Designing a minibinder against an archaeal M67 family peptidase

The binder covered a surface of this peptidase that ran from a helix, where hydrophobic side chains lay among charged ones, across a tryptophan-bearing loop to a nearby patch containing glutamate and lysine. All structures and binding effects described here were computed, and none was measured.

Target sequence: MRVSGKLVKKMVEHAREKAEEEEVCGIILGKNNRALMVMRATNTSENPEYIYSMSARDIIRASDTAEELGYEVIGFYHSHPCGSPVPSGIDVARATWDGAYYIILNLKGNIKAWRWQENKKRFSEEKLIIE

Starting binder, 92 residues: GKVRVKFYVEGGEKKVRFLASNDEKGEKVVQALMDLNYQLSEEGMLGIAKLDIRRNGESLRIVAIFFEPLSDIREMLFNQLRKQKAEFVVVN

In silico complex, binder last:
């Protein structure tokens, strides 16, 4: 997966605004394996320290923006404020879109990319190229 | 008006299309689909393969592609739509 240093900075800034109190989440727009834009989403979970949940409104808004720019929704990002950039059991249970990219980051700046495989119900680690 | 729901197979893909207004009704459909995906995972079933959302003026066209047979999805989807208070009709 290819992502600019500028987009990484945006995701890290988003996570740091909530610090250790909440997981943040957002939507990644791009083409194929290239992230071209990130859009913040509101974490609507009742347990935001451990779980993220996106609103349907944010999904619709991201889809609309992707269509306007000639992009696609290619994936999502979220933070593990006090954890590693590795999918949790809850992340596995809630993952959507076959082949979607997931960027997981923590407040220390550790960041990893993953790809969801619906038929196997697992994430596979994807090489993250920051350019 | 009510959300119009169509179940069909196209190019070997198992699809459900929703035509809804681009307002709270469209949001309820998307939320029901997100909740359905979680329910499928909890029941050990495969989830939604793809969700395609396109705006056409004041309407949303939402197409969900499923791995599971549509007959296995149908009642679960209707229950999630009802939980969201999304009034719907099934069309052919």

The binder's first helix lay against target A56, R57, I59 and I60 and reached toward target A93 to A95. Its third strand ran past target D98, W97, S63 and D64, while its loops met target E118 and K121. Mutations always refer to the binder. Each design was made from the current lead, initially the starting binder, and compared with it.

Design 1. This design combined Y38->P, L46->N and A49->K. Y38 had rested on target A93 and R94, L46 on target K121, and A49 had paired its backbone with target D98. The mutations were predicted to weaken binding and were dropped. K49 kept the pairing and N46 met target E118, but P38 made no lasting contact, and binder N37 and S41 lost their hydrogen bonds to the target. Proline may have disturbed the helix at this position, though its effect was not isolated.

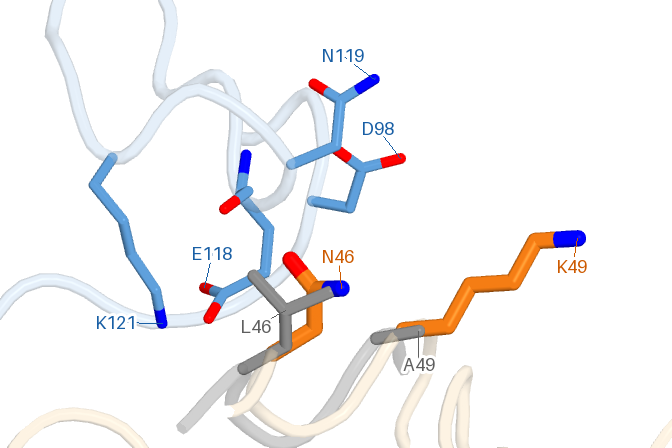
L46->N and A49->K beside target D98, E118, N119 and K121, with old side chains gray, new ones orange and target residues blue. The close-ups each come from a single predicted structure, whose polar contacts are dashed; only those that persist from model to model count as bonds in the text.

Design 2. Q31->R and R54->L replaced residues that only grazed the target, while R55->E replaced an arginine salt-bridged to target D64 and E68. The design was far inferior by the score. No reliable binding arrangement emerged. A glutamate facing acidic residues would plausibly be repelled, although the other mutations may have contributed.

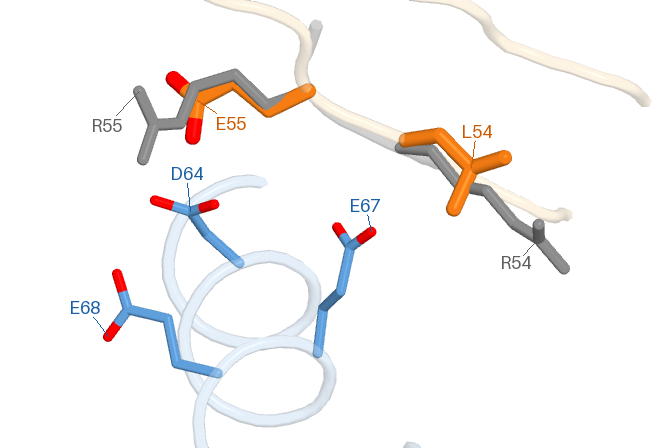
R55->E and R54->L, overlaid on the lead's pose, near target D64, E67 and E68.

Design 3. L51->V shortened a strand residue lying against target W97, and R55->Q removed the charge facing target D64 and E68. Predicted affinity was essentially unchanged, and the lead stayed. V51 still lay against the tryptophan and Q55 against the aspartate, and their backbones formed hydrogen bonds with target W97 and E67, respectively. The salt bridges therefore seemed dispensable, at least with these replacements.

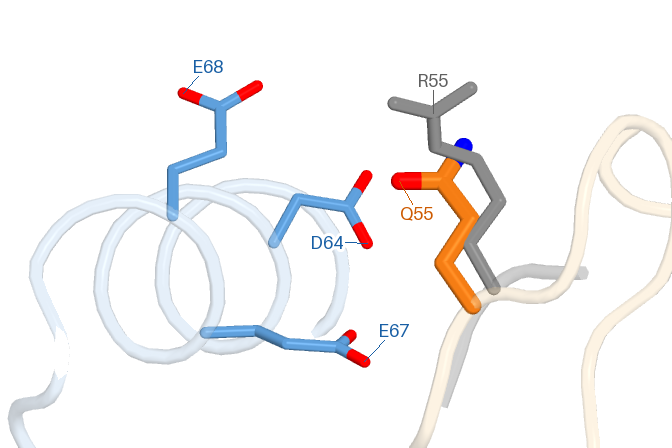
R55->Q beside target D64, E67 and E68.

Design 4. The mutations were E27->Q and F67->I. E27 had lain against target R57 and I60, forming a salt bridge with the arginine, and binder F67 had covered target D98 and E118. The pair was predicted to impair binding. Q27 preserved the packing but, being neutral, lost the salt bridge, and I67 reached only the glutamate. Either loss could have been responsible.

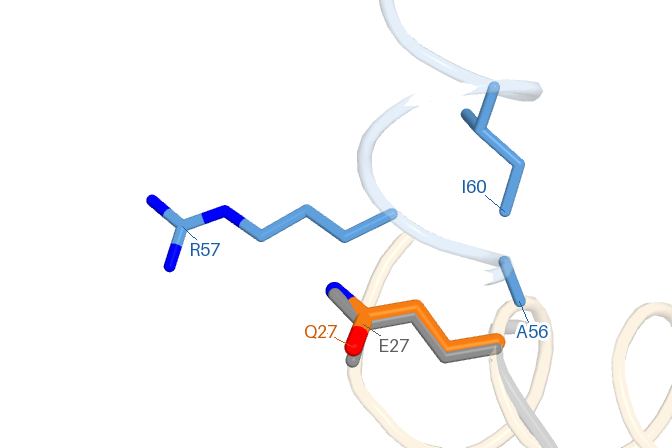
E27->Q beside target A56, R57 and I60.

Design 5. E27->I, M34->S and N37->W all fell in the first helix. E27 had paired with target R57, M34 had contacted target M54 and A56, and N37 had hydrogen-bonded to the backbone of target A95. Predicted affinity decreased sharply. Neither S34 nor W37 held a contact, and the binder shifted, pulling its V30 off target I59 and I60. Binder E24 took over the salt bridge, apparently without making up for the lost hydrophobic fit.

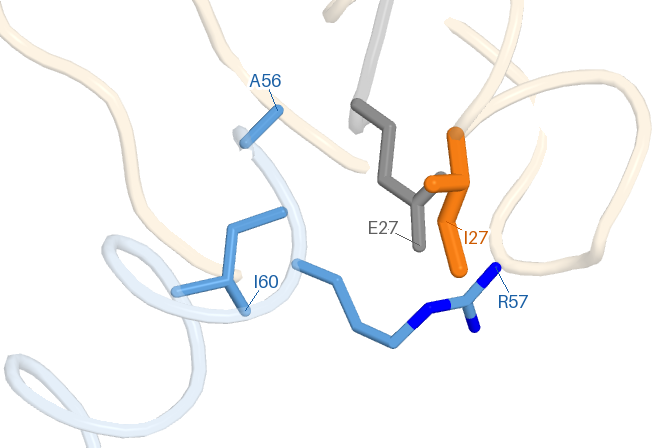
E27->I beside target A56, R57 and I60.

Design 6. E27->N altered the partner of target R57, and V30->A trimmed a valine seated among target A56, I59 and I60. This design was inferior by the score. N27 hardly reached the target, and A30 retained only I60. The smaller side chains probably left this patch underfilled and the arginine without its countercharge.

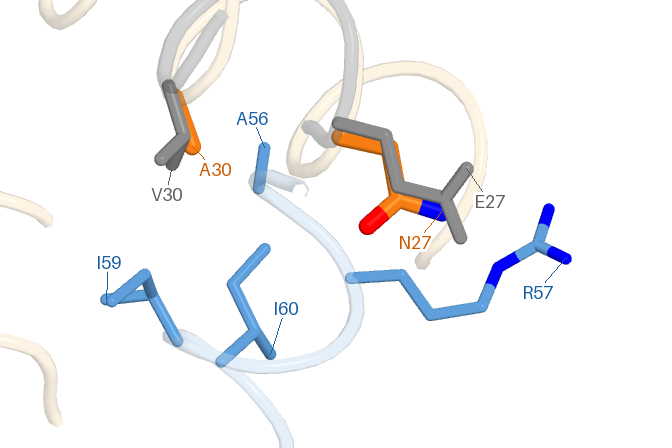
E27->N and V30->A against target A56, R57, I59 and I60.

Design 7. V30->I enlarged the same valine, alongside I53->D and R54->H in the third strand. I53 had rested on target S63, and R54 had brushed target E67. The combination was predicted to destabilize the complex severely. The model could not place the binder with confidence. Crowding at position 30, or an aspartate brought near the acidic end of the target helix, might explain this.

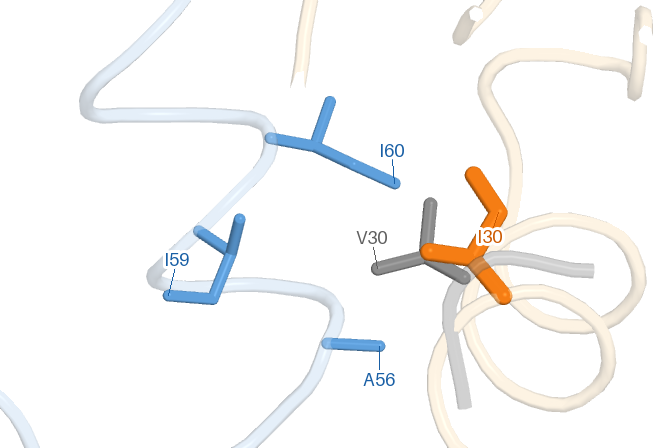
V30->I, overlaid on the lead's pose, against target A56, I59 and I60.

Design 8. Here I53->L and R54->L changed the residues beside target S63 and E67, and F67->Q replaced the ring over target D98 and E118. Binding was predicted to weaken greatly. L53 actually added contact with target I60, and Q67 hydrogen-bonded to target E118. However, Q67 left target D98, and binder N37 and Y38 lost contacts with target A95 and A93. As in design 4, losing the aromatic ring may have mattered, but the contacts did not clearly explain so large a drop.

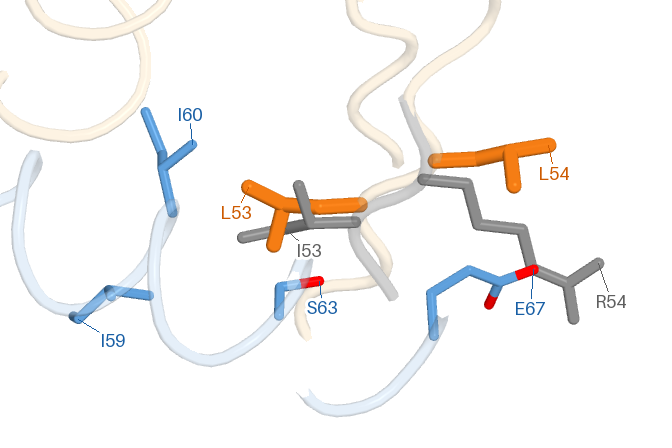
I53->L and R54->L near target I59, I60, S63 and E67.

Design 9. E27->R reversed the charge paired with target R57, and I53->Q made the residue on target S63 polar. These mutations were predicted to impair binding drastically. No dependable pose was found. Repulsion between the facing arginines was a likely cause, though every design that replaced I53 fared very poorly.

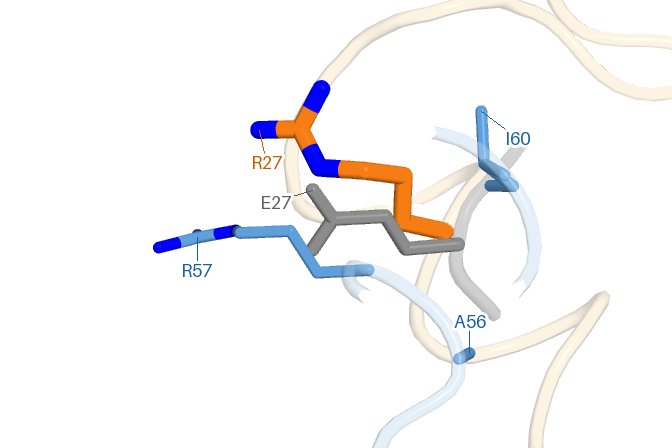
E27->R, overlaid on the lead's pose, beside target A56, R57 and I60.

Design 10. N37->P, Y38->Q and A49->L were made together. N37 had bonded to the backbone of target A95, Y38 had lain on target A93 and R94, and A49 had paired with target D98. Predicted affinity increased, and this became the current lead. P37 settled against target T96 and binder M34 gained target S55, while Q38 and L49 made only glancing contact and binder S41 lost its hydrogen bond. The proline ring may have suited the target loop, but with so much lost, the contacts did not readily explain the gain.

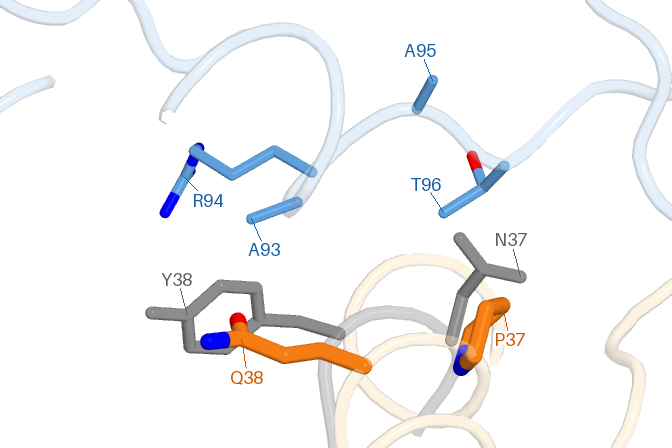
N37->P and Y38->Q beside target A93, R94, A95 and T96.

Design 11. G26->A changed a residue that skimmed target I60, and D72->A one in the second helix with no sustained target contact. The pair was predicted to stabilize the complex, and both were carried forward. Neither alanine added a contact, although binder I53 gained a backbone hydrogen bond to target S63 and binder L60 left target I60. Alanine favors helices more than glycine or aspartate does, so the benefit may have arisen within the binder.

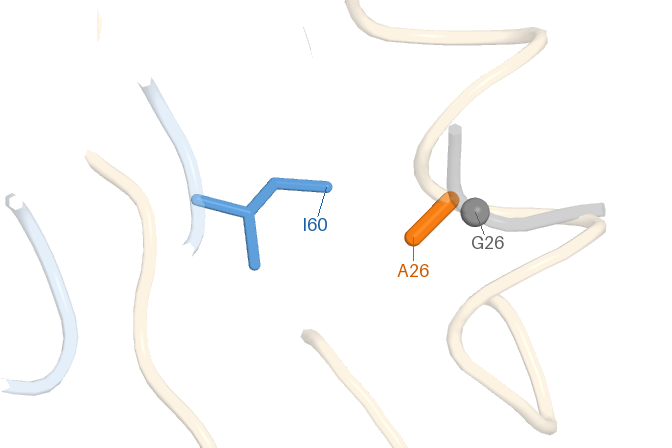
G26->A next to target I60.

Design 12. E27->D shortened the acid lying on target R57 and I60, and M45->S replaced a loop residue in faint contact with target K121. By the score, this design was much inferior. D27 kept the salt bridge but lost the isoleucine. The backbone of S45 bonded to the lysine, and binder I48 and L49 gained backbone pairing with the target, while binder F67 came off target D98 and E118. That rearrangement may have been the costly part.

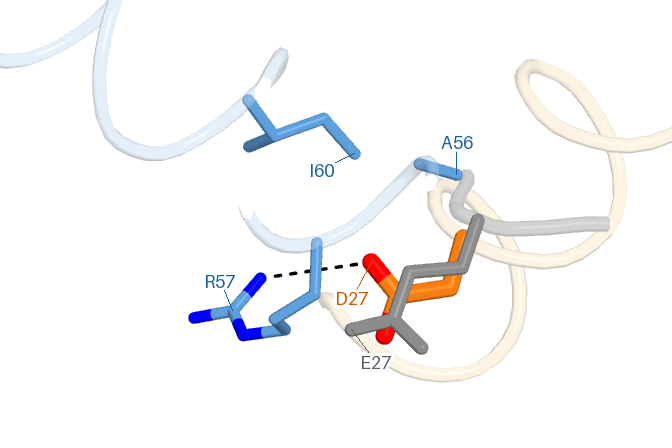
E27->D beside target A56, R57 and I60.

Design 13. This design carried E27->G, I48->L and R54->Q. E27 had held target R57, whereas I48 had only skirted target T96 to D98 and R54 had grazed target E67. Predicted affinity decreased. G27 lost the salt bridge and packing, L48 remained marginal, and Q54 made no persistent contact. Removing the glutamate seemed the likeliest cause.

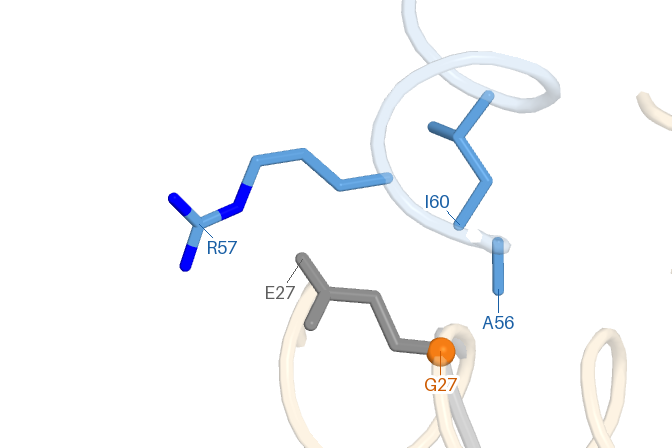
E27->G beside target A56, R57 and I60.

Design 14. A26->I and E27->I put branched side chains where the lead had brushed target I60 and paired with target R57. L46->R replaced a leucine now resting on target E118 and N119. The set was predicted to weaken binding substantially. Both new isoleucines met target I60, and R46 hydrogen-bonded to target N119. These contacts apparently could not replace the lost salt bridge and leucine packing.

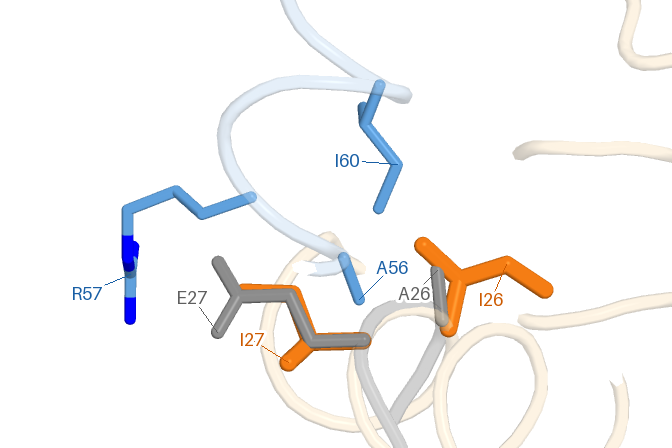
E27->I and A26->I against target A56, R57 and I60.

Design 15. E27->D again shortened the partner of target R57, this time with L49->G at a residue lightly touching target D98. The design was about level by the score, and the lead was retained. D27 kept the salt bridge and binder D23 added another, although binder R55 came close to the same target arginine. G49 paired its backbone with target D98. Aspartate could thus serve at position 27, suggesting that the drop in design 12 depended on M45->S.

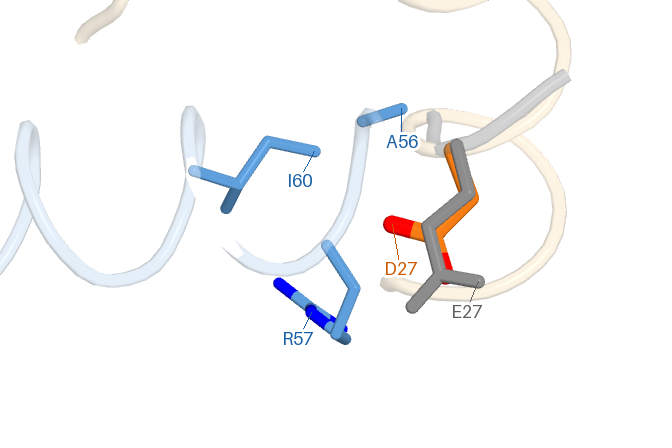
E27->D near target A56, R57 and I60.

Design 16. G47->Y replaced a loop glycine whose backbone bonded to target E118, and L49->R placed a positive charge at the edge of target D98. A large decrease in affinity was predicted. R49 formed a salt bridge and backbone pairing with the aspartate, but Y47 lost its hold and binder L46 slipped off target E118. The loop probably needed glycine's small size or backbone freedom.

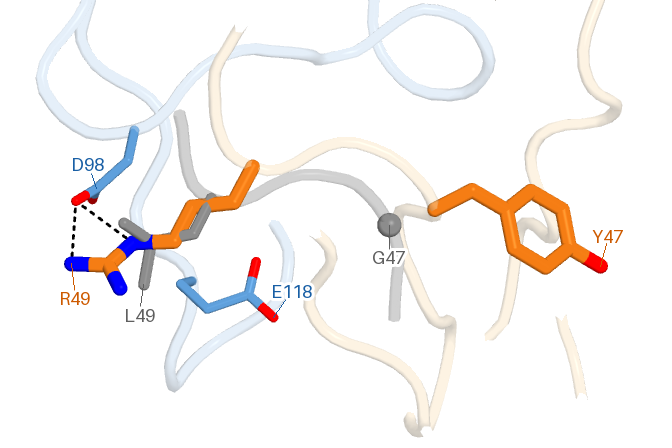
L49->R and G47->Y beside target D98 and E118.

Design 17. V30->S changed the valine among target A56, I59 and I60, and L46->I the leucine on target E118 and N119. The mutations were predicted to destabilize the complex markedly. I46 kept its partners, whereas S30 scarcely met the target and binder I53 lost its hydrogen bond to target S63. A small polar residue was probably a poor match for that hydrophobic patch.

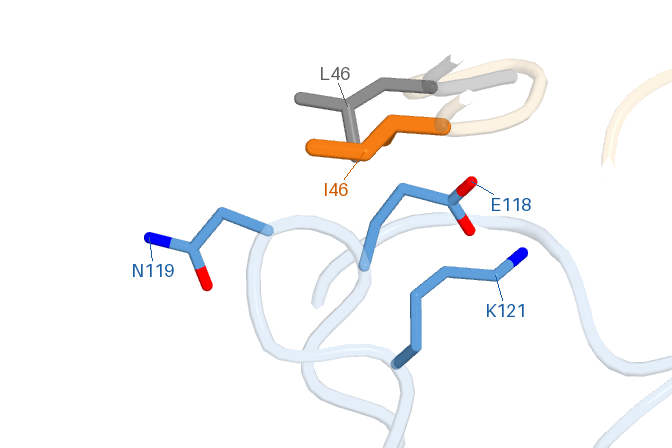
L46->I beside target E118, N119 and K121.

Design 18. S41->R lengthened a helix residue that had just reached target K121, and V63->I changed a strand residue with no regular target contact. The pair was predicted to improve binding and was kept. R41 hydrogen-bonded to the backbones of target A93 and A95, lay against target A95 and W116, and formed a salt bridge with target E118. Binder Q38 gained target A93 and binder I48 paired with target D98, while binder M34 left target S55. Arginine's reach and charge probably drove the gain, although I63, still making no contact, was not tested separately.

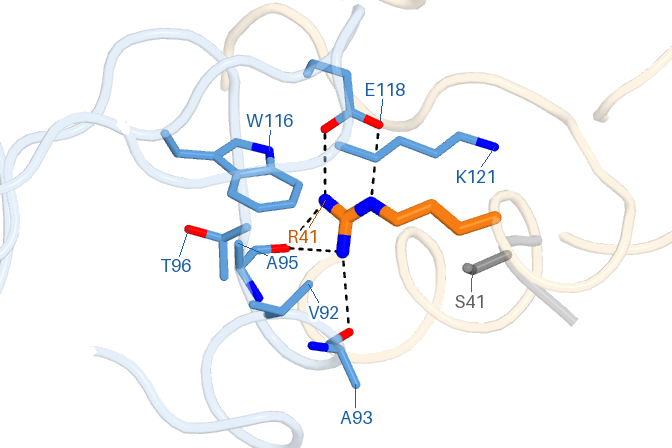
S41->R among target V92, A93, A95, T96, W116, E118 and K121.

Design 18 was the best overall and was far superior to the start by the score, with a confidently predicted interface. It carried G26->A, N37->P, Y38->Q, S41->R, A49->L, V63->I and D72->A.

Final binder: GKVRVKFYVEGGEKKVRFLASNDEKAEKVVQALMDLPQQLREEGMLGILKLDIRRNGESLRIIAIFFEPLSAIREMLFNQLRKQKAEFVVVN

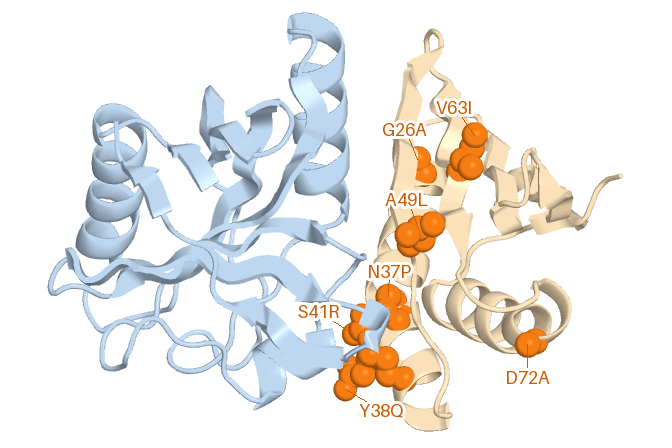
The whole final complex, with the target pale blue, the binder pale orange and side chains that differ from the start as orange spheres.

Because mutations came in groups, the preferences of single positions remained inferences. Along the target helix, the predictions favored an acid at binder position 27 opposite target R57, and hydrophobic residues like the binder's V30, M34 and I53 against the stretch from target M54 to S63. At the target loop and the patch beside it, they favored binder P37 against target T96 and a long, positive R41 linking the loop backbone to target W116 and E118. They also favored keeping binder L46, G47 and aromatic F67 near target E118, with backbone pairing to target D98 and a hydrophobic residue at binder position 51 on target W97.

Within the binder, the predictions argued against neutral or positive residues at position 27, small or polar ones at 30, bulk at 47, and acids at 53 or 55, near target D64. Added hydrogen bonds and salt bridges were favored only in some settings, and generally not when existing packing was given up to make them.